# Substitutions in a nanobody against a peroxiredoxin

The target is a thioredoxin-dependent peroxiredoxin from Verrucomicrobiota.

Target sequence: MPTKVKSLALLSVLVFGAMTSSKAVPNDPRNVNPVEVGSTLPVVNLTNESGKPVSLREALGGGKAVIIFYRGSWCPYCTKHLSAVGQHEDKILNQGYKIIALSPDKPAVIEDYAKEADLNYELYSDSEMAAATAFGLTFKLDEATLAKLDSYDIDIEAASGKKHHLLPVPAVFISDEEGRITFRYYNPDYKKRLSPEELLGAIE

Starting nanobody, numbered sequentially rather than by an antibody scheme: QVQLVESGGGLVQPGRSLRLSCAASGYTVRVDMNAWYRQAPGKQRELVASIIIESLIKYADSVKGRFTISRDNGKNTVYLQMNSLKPEDTAVYYCNVGGGEYWGQGTQVTVSS

This is the structural model for those sequences.
């Protein structure tokens, strides 16, 4: 009778779970996970005020950039912040940086907003939330917050042209000429913003 | 201190027009939520029109096509042009700025034959 000798082979089995790893959009702005300093800028498209697609890299002009995410033209804290940055625009441009600002507002809204708020730097539409999501900033508004906005007669669906009820956490990113993120600021408290002095201190 | 001064109300016949003005001091109306509300006797105050910017204007269904909200940033003033006035437009009209934070004292509009 032949005796079989058992050989033990260690087999590493990679089990892919049936669960697709979805980055579910959080319902709480405190649970966003923004891209880190040292990361390369995401490859995404924006929409300009004429309604035409523009890549993020094209919007930045292939150089150093300040990239601002804001909630929309209906947000007075956003307007105050964008105007304060605009008052320091010459210093930022003289350091070799281009400024862009992104929100869920649809193209016609950003066109009017730039004019009425007297902003000279470029605004882009991210109404599909592609850029905010790629930067890890997107969250979904809860029913209590939607009711509060509605009580102020703020129509975020009219502003974005979308029914998704998504916003970015307000943020500022600085990128170098190679498209590497060198600085970030974000705050889940939408009333808090990076001051112009802090922004100027962060640019080279 | 914020002050809102409404003017332009009055008594008019049906089908006529009025233009309401709300001059603000101590508060900048540019790129902010500005609104007109109205309250008829025995009724709740209701939104008539609101503006943030030209492409973000909201009207009550009962006034669409007849009323126009606008803003003159140089004069820091919000307007309500009211055309084709009807008796049911009779109310006190209130200016509001700051997304509900500041209110005027109101101006009476009476539409009666």
């Amino acid at each position: 009778m032949p005796t079989k000798v058992k050989s033990l082979a260690l087999l590493s089995v990679l089990v892919f779970g049936a669960m697709t790893s979805s980055k579910a959009v959080p319902n709480d702005p405190r649970n966003v996970n923004p891209v880190e300093v040292g990361s390369t800028l995401p490859v995404v498209n924006l929409t300009n005020e004429s309604g035409k697609p523009v890549s993020l890299r094209e919007a930045l002009g292939g150089g150093k950039a300040v990239i601002i995410f804001y909630r929309g033209s209906w947000c007075p804290y956003c307007t105050k912040h964008l105007s304060a940055v605009g008052q320091h625009e010459d210093k930022i441009l003289n350091q070799g940086y281009k400024i862009i600002a992104l929100s869920p507002d649809k193209p016609a809204v950003i066109e009017d907003y730039a004019k009425e708020a007297d902003l000279n730097y470029e605004l882009y539409s991210d109404s599909e939330m592609a850029a905010a999501t790629a930067f890890g900033l997107t969250f979904k508004l809860d029913e209590a917050t939607l009711a509060k906005l509605d009580s102020y007669d703020i129509d975020i669906e009219a502003a974005s042209g979308k029914k998704h009820h998504l916003l970015p956490v307000p943020a500022v990113f600085i990128s170098d000429e190679e498209g590497r993120i060198t600085f970030r600021y974000y705050n889940p408290d939408y009333k808090k913003r990076l001051s112009p002095e802090e922004l100027l201190g962060a640019i080279e | 201190q914020v002050q809102l001064v409404e003017s332009g109300g009055g008594l008019v016949q049906p089908g006529r027009s009025l233009r309401l003005s709300c001059a603000a001091s101590g508060y900048t109306v540019r790129v902010d939520m500005n609104a007109w509300y109205r309250q008829a006797p025995g009724k709740q105050r209701e939104l008539v029109a609101s503006i943030i910017i030209e492409s973000l204007i909201k009207y009550a269904d009962s006034v669409k096509g007849r009323f126009t909200i606008s803003r003159d940033n140089g004069k820091n003033t919000v307007y309500l042009q009211m055309n084709s006035l009807k008796p049911e437009d009779t109310a006190v009209y209130y200016c509001n700025v700051g997304g509900g934070e500041y209110w005027g004292q109101g101006t009476q509009v009476t539409v009666s034959s």

All structures and binding changes here are computed predictions, not laboratory measurements.

## Trial 1

What does Leu56→Met do in the binder's CDR2 loop?

Prediction: The variant is expected to bind much worse. Leu56 rests against the target's Val109, Ala158 and Ala159, while with methionine no reliable complex emerges. Both side chains are hydrophobic, so this patch probably needs leucine's particular shape. The starting nanobody remains the working design.

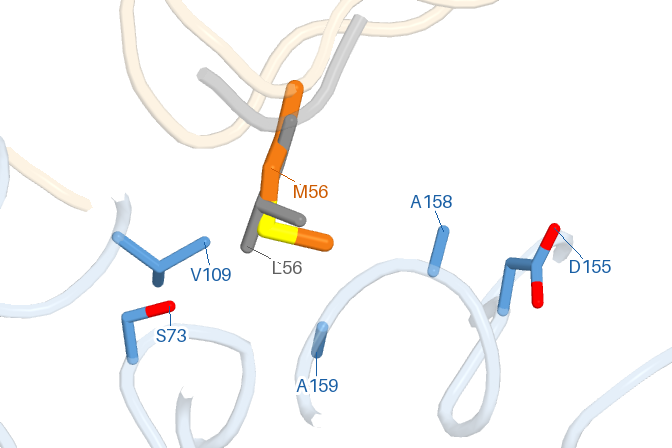
Leu56→Met near target Val109, Ala158 and Ala159, with the old side chain gray, the new one orange and target residues blue. These views use one predicted model apiece and draw its polar contacts as dashes; the text follows the consensus of the predictions, so the two can differ.

## Trial 2

How does Arg30→Asn in CDR1 fare together with Ile53→Leu in CDR2?

Prediction: The calculation strongly disfavors the pair. Arg30 hydrogen-bonds to the backbone of target Glu116, and Ile53 contacts target Val109, Asp112, Tyr113 and Glu116. The variant cannot be placed with confidence. Asparagine's shorter reach or leucine's different branching could be responsible.

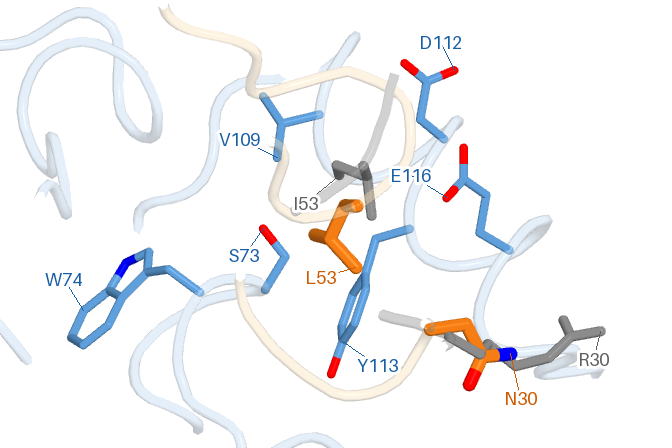
Arg30→Asn and Ile53→Leu, overlaid on the earlier pose near target Val109, Asp112, Tyr113 and Glu116.

## Trial 3

What follows from Ser55→Phe in CDR2?

Prediction: Modelled binding is much worse. Ser55 hydrogen-bonds to target Asp112 through both its backbone and its side chain. Phenylalanine replaces the hydroxyl with a bulky ring that probably crowds the target helix, and the binding mode becomes uncertain.

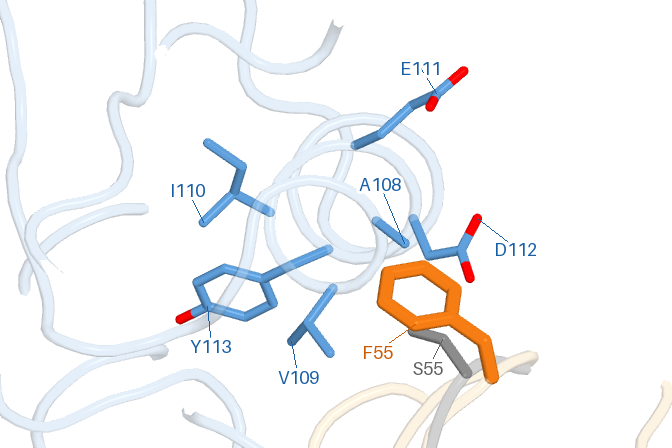
Ser55→Phe, overlaid on the earlier pose near target Ala108, Val109 and Asp112.

## Trial 4

What is the effect of Gly100→Lys in CDR3?

Prediction: This variant is predicted to bind better and becomes the working design. Gly100 has no consistent contact, whereas lysine hydrogen-bonds to the backbone of target Ser151 and lies against Tyr152. Its long, positive side chain plausibly suits a site next to the target's acidic Asp153.

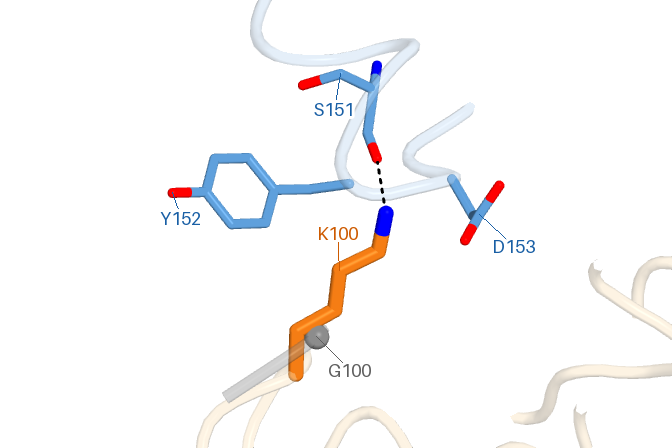
Gly100→Lys beside target Ser151, Tyr152 and Asp153.

## Trial 5

What happens when Asp32→Gln in CDR1 accompanies Ile53→Val?

Prediction: The calculation favors the pair, and both are carried forward. Asp32 makes no lasting contact, and glutamine only grazes target Pro76 and Thr79. Valine keeps isoleucine's contacts with target Asp112 and Tyr113 but leaves Glu116.

Nearby, binder Ile52 reaches target Ser73, binder Ser55 gains a hydrogen bond to the backbone of target Ala108, and binder Glu54 no longer sits close to the like charge of target Glu116. CDR2 may be seating more comfortably, though neither substitution can be credited alone.

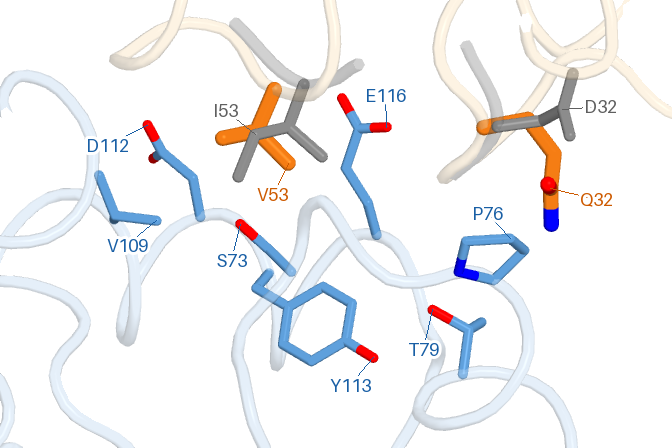
Asp32→Gln and Ile53→Val with target Pro76, Thr79, Asp112, Tyr113 and Glu116.

## Trial 6

How does the calculation treat Arg30→Tyr with Lys100→Arg?

Prediction: It strongly disfavors them. Arg100 retains everything lysine does in the working design: the bond to target Ser151, the packing against Tyr152 and a salt bridge to Asp153. Tyr30, however, loses arginine's hydrogen bond to target Glu116, and binder Glu54 again approaches that acidic residue. Position 30 is the likelier culprit, although it is not tested alone.

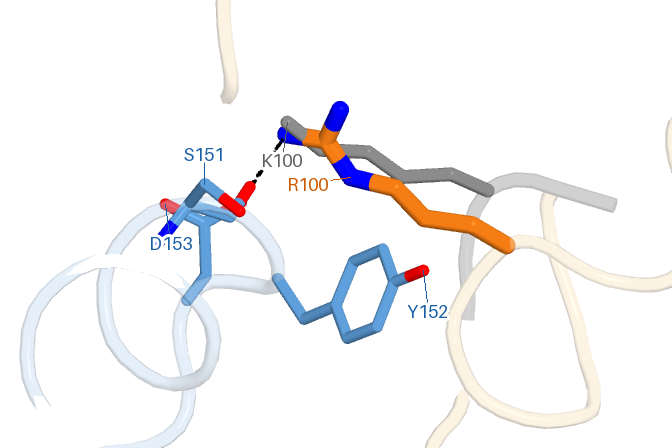
Lys100→Arg beside target Ser151, Tyr152 and Asp153.

## Trial 7

What about Ser55→Tyr combined with Lys100→His?

Prediction: The combination is predicted to bind much worse, and no dependable structure of the complex results. Ser55 in the working design bonds to target Asp112 and to the backbone of Ala108 and Val109; tyrosine's hydroxyl probably sits too far out to do likewise. Histidine, shorter than lysine and mostly neutral, may also forfeit the salt bridge to target Asp153.

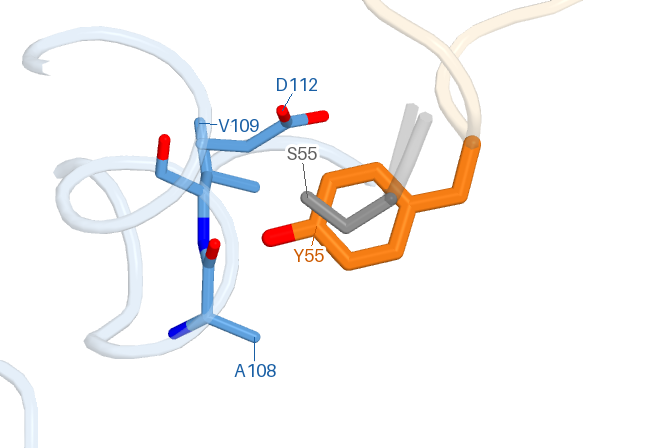
Ser55→Tyr near target Ala108, Val109 and Asp112.

## Trial 8

Now take Ser55→Asp with Leu56→Ser: what changes?

Prediction: Computed binding is far worse. The variant has no well-defined placement, so any reason is an inference. Aspartate would put a negative charge where serine bonds to target Asp112, and Ser56 would offer little to the hydrophobic patch that leucine covers.

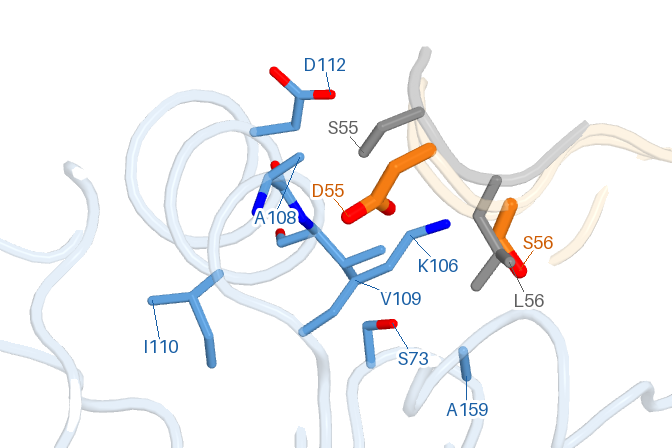
Ser55→Asp and Leu56→Ser, overlaid on the earlier pose near target Val109, Asp112 and Ala159.

## Trial 9

What does the charge reversal Glu54→Lys do in CDR2?

Prediction: Expected binding is about the same, so Glu54 stays. Glutamate only brushes target Asp112. Lysine lies against it, and binder Val53 gains contact with target Glu116. No salt bridge appears, which may be why the opposite charge earns nothing.

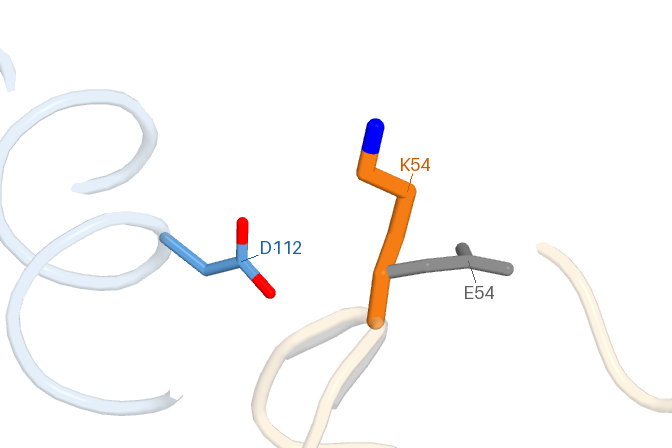
Glu54→Lys beside target Asp112.

## Trial 10

How do Ile52→Met and Leu56→Ile fare together in CDR2?

Prediction: They are heavily disfavored by the calculation. Ile52 sits against target Ser73 and Trp74, and Leu56 against Val109, Ala158 and Ala159. The variant preserves hydrophobic character, yet its position on the target is unresolved, suggesting that shape matters at one or both sites.

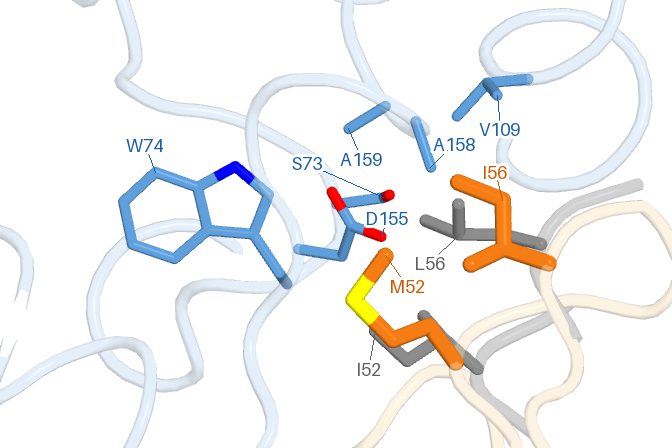
Ile52→Met and Leu56→Ile near target Ser73, Trp74, Val109, Ala158 and Ala159.

## Trial 11

What comes of Leu56→Ser alongside Gly99→Ser in CDR3?

Prediction: The variant is modelled to bind much worse. Ser56 gives up leucine's contacts with target Ala158 and Ala159 and merely skims Ser73 and Val109. Ser99, like glycine, hardly meets target Tyr152. Lost hydrophobic packing at 56 is the likely cause, and new contacts from binder Met33 and Val53 do not compensate.

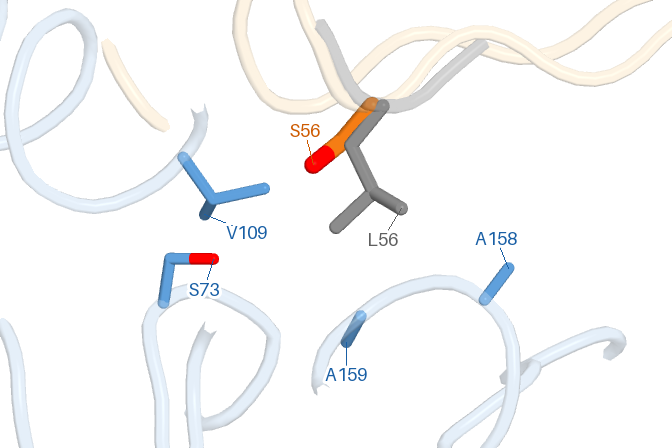
Leu56→Ser near target Ser73, Val109, Ala158 and Ala159.

## Trial 12

What is the consequence of Ser55→Pro?

Prediction: The calculation strongly disfavors it. Proline still touches target Ala108, Val109 and Asp112, but with neither a hydroxyl nor a backbone NH it makes none of serine's hydrogen bonds. Binder Lys100 also loses its salt bridge to target Asp153. Packing alone appears insufficient at position 55.

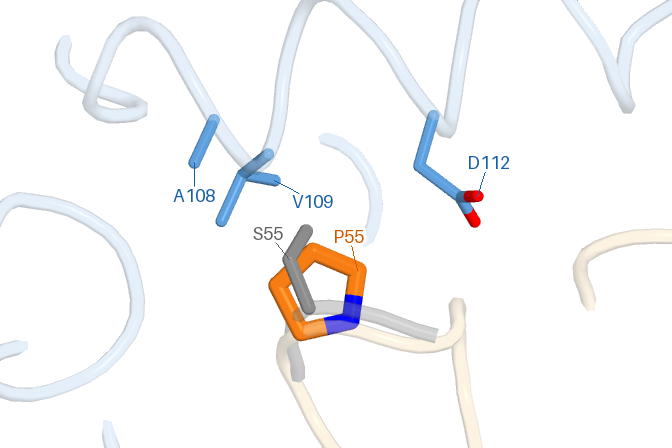
Ser55→Pro beside target Ala108, Val109 and Asp112.

## Trial 13

Where does Gly99→Tyr lead?

Prediction: It is predicted to bind better, and Tyr99 joins the working design. Glycine scarcely reaches target Tyr152. Tyrosine nestles against target Pro76, Tyr152 and Ile154 and hydrogen-bonds to the backbone of Trp74, so it seems to fill a vacant, largely hydrophobic site while satisfying a polar group. Meanwhile binder Met33 trades target Ile154 for Asp153, and binder Lys100 no longer rests on target Tyr152.

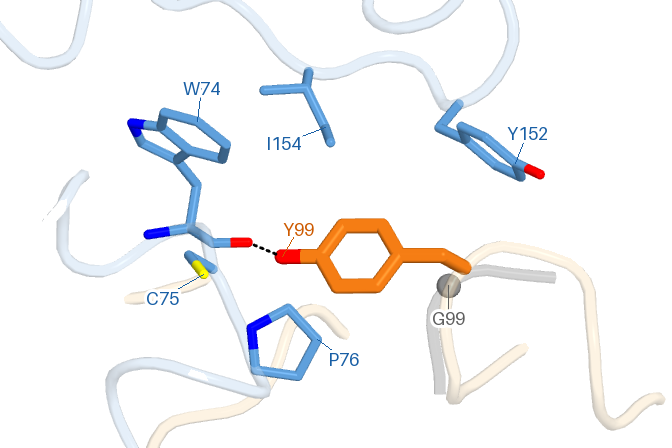
Gly99→Tyr among target Trp74, Pro76, Tyr152 and Ile154.

## Trial 14

What difference does Ile52→Val make?

Prediction: The calculation has no clear preference, and Ile52 is retained. Valine keeps the contacts with target Ser73 and Trp74. It is hydrophobic and branched next to the backbone just as isoleucine is, so the extra carbon appears dispensable.

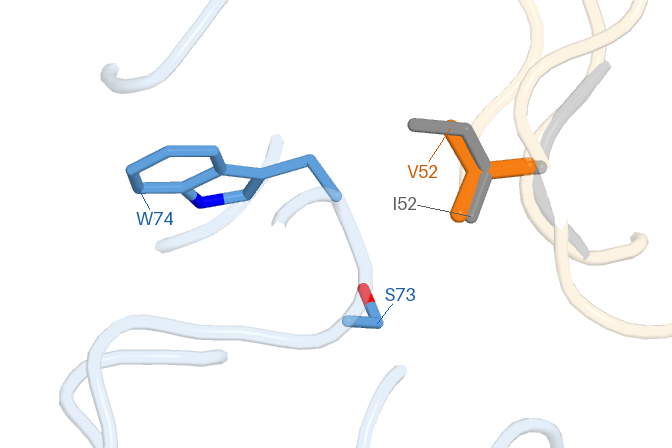
Ile52→Val beside target Ser73 and Trp74.

## Trial 15

What results from Ser55→Gln with the reversion Tyr99→Gly?

Prediction: Binding is expected to be far worse. Gln55 keeps the binder's backbone bond to target Asp112 but loses serine's side-chain bond to it and the bond to Ala108. Gly99 surrenders tyrosine's hydrogen bond and nearly all its packing. Trial 13 implies that the reversion costs something, and glutamine may add to the loss.

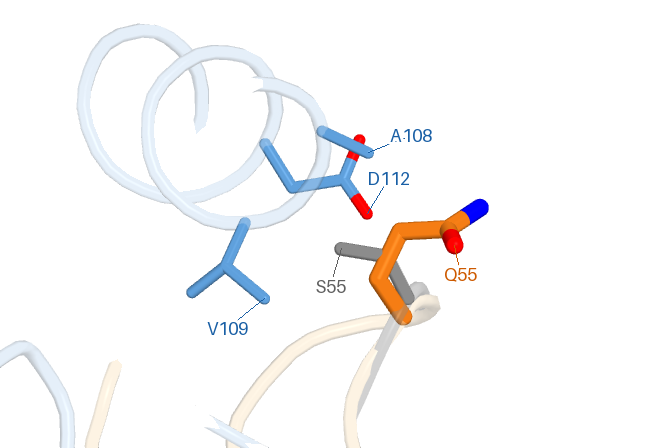
Ser55→Gln beside target Ala108, Val109 and Asp112.

## Trial 16

How does Ile52→Thr fare?

Prediction: It is strongly disfavored by the calculation, which finds no trustworthy pose. Threonine is about the size of the tolerated valine but has a hydroxyl in place of one methyl. The contact with target Ser73 and Trp74 therefore seems to need a nonpolar side chain.

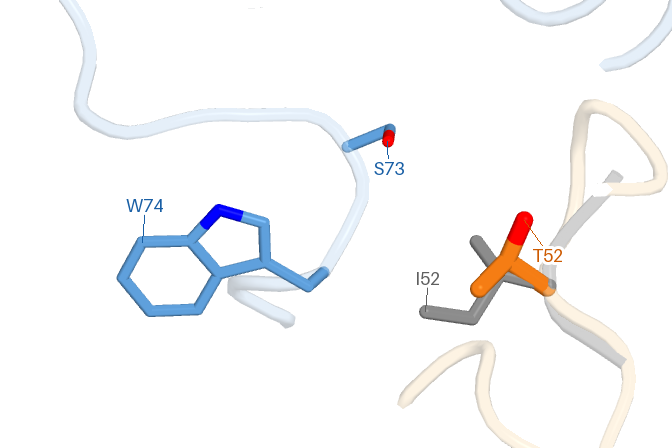
Ile52→Thr, overlaid on the earlier pose near target Ser73 and Trp74.

## Trial 17

What happens with Leu56→Trp and Tyr99→Phe?

Prediction: The pair is predicted to bind much worse, with an uncertain binding mode. Tryptophan may be too large for leucine's place by target Val109, Ala158 and Ala159. Phenylalanine lacks the hydroxyl for bonding to the backbone of target Trp74. The two effects cannot be separated.

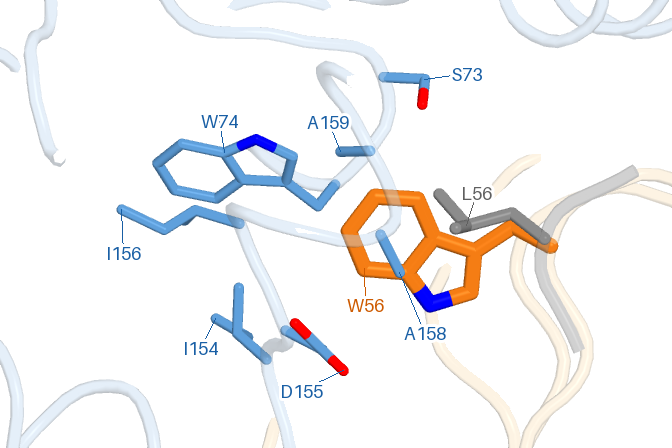
Leu56→Trp near target Trp74, Ile154, Ala158 and Ala159.

## Trial 18

What does Asn34→Ser in CDR1 do together with Glu54→Lys?

Prediction: Computed binding is essentially unchanged, and neither is kept. Position 34 has no regular target contact as asparagine or serine. Lys54 again lies closer against target Asp112 than glutamate does, without a salt bridge, while binder Met33 loses contact with target Asp153.

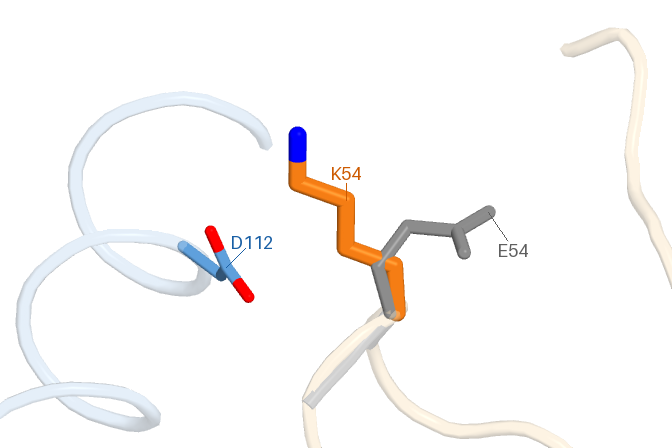
Glu54→Lys beside target Asp112.

## The resulting design

The best design comes from Trial 13 and carries Asp32→Gln, Ile53→Val, Gly99→Tyr and Gly100→Lys. It is predicted to bind far better than the starting nanobody, with a confidently modelled interface.

Final sequence: QVQLVESGGGLVQPGRSLRLSCAASGYTVRVQMNAWYRQAPGKQRELVASIIVESLIKYADSVKGRFTISRDNGKNTVYLQMNSLKPEDTAVYYCNVGYKEYWGQGTQVTVSS

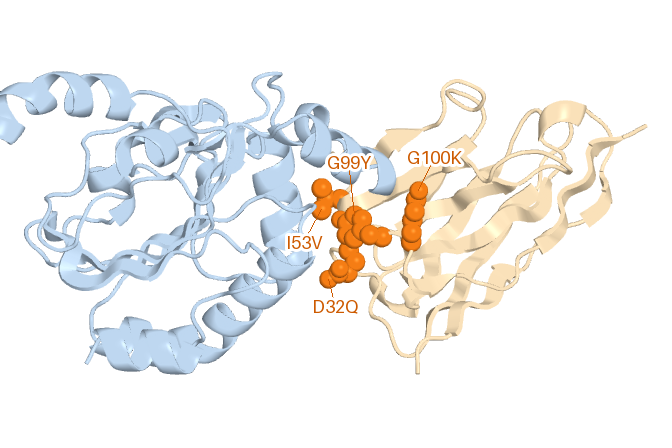
The final complex, with the target pale blue, the binder pale orange and side chains that differ from the start as orange spheres.

## What this target wants from a binder

In CDR2, the predictions favor a precise fit: a small hydrogen-bonding serine at 55 against target Ala108 and Asp112, leucine at 56 on target Val109, Ala158 and Ala159, and a branched, nonpolar isoleucine or valine at 52 beside target Trp74. Valine at 53 is favored in company with Gln32.

In CDR3, they favor longer side chains: tyrosine at 99 to fill the space between target Pro76, Tyr152 and Ile154, and lysine at 100 to reach target Ser151 and Asp153.

The modelled interface also draws on binder Arg30, Arg71 and Asn73, all bonded to target Glu116, with binder Val31 packing alongside and binder Tyr37 bonded to target Asp153. Of these, only Arg30 is varied, and never alone.

The calculation disfavors a bulky ring or proline at binder position 55, polar threonine at 52, and every variant that replaces Leu56 or Arg30, although many of those carry a second substitution. A positive charge at 54 brings no predicted gain, suggesting that proximity to an acidic residue is not enough.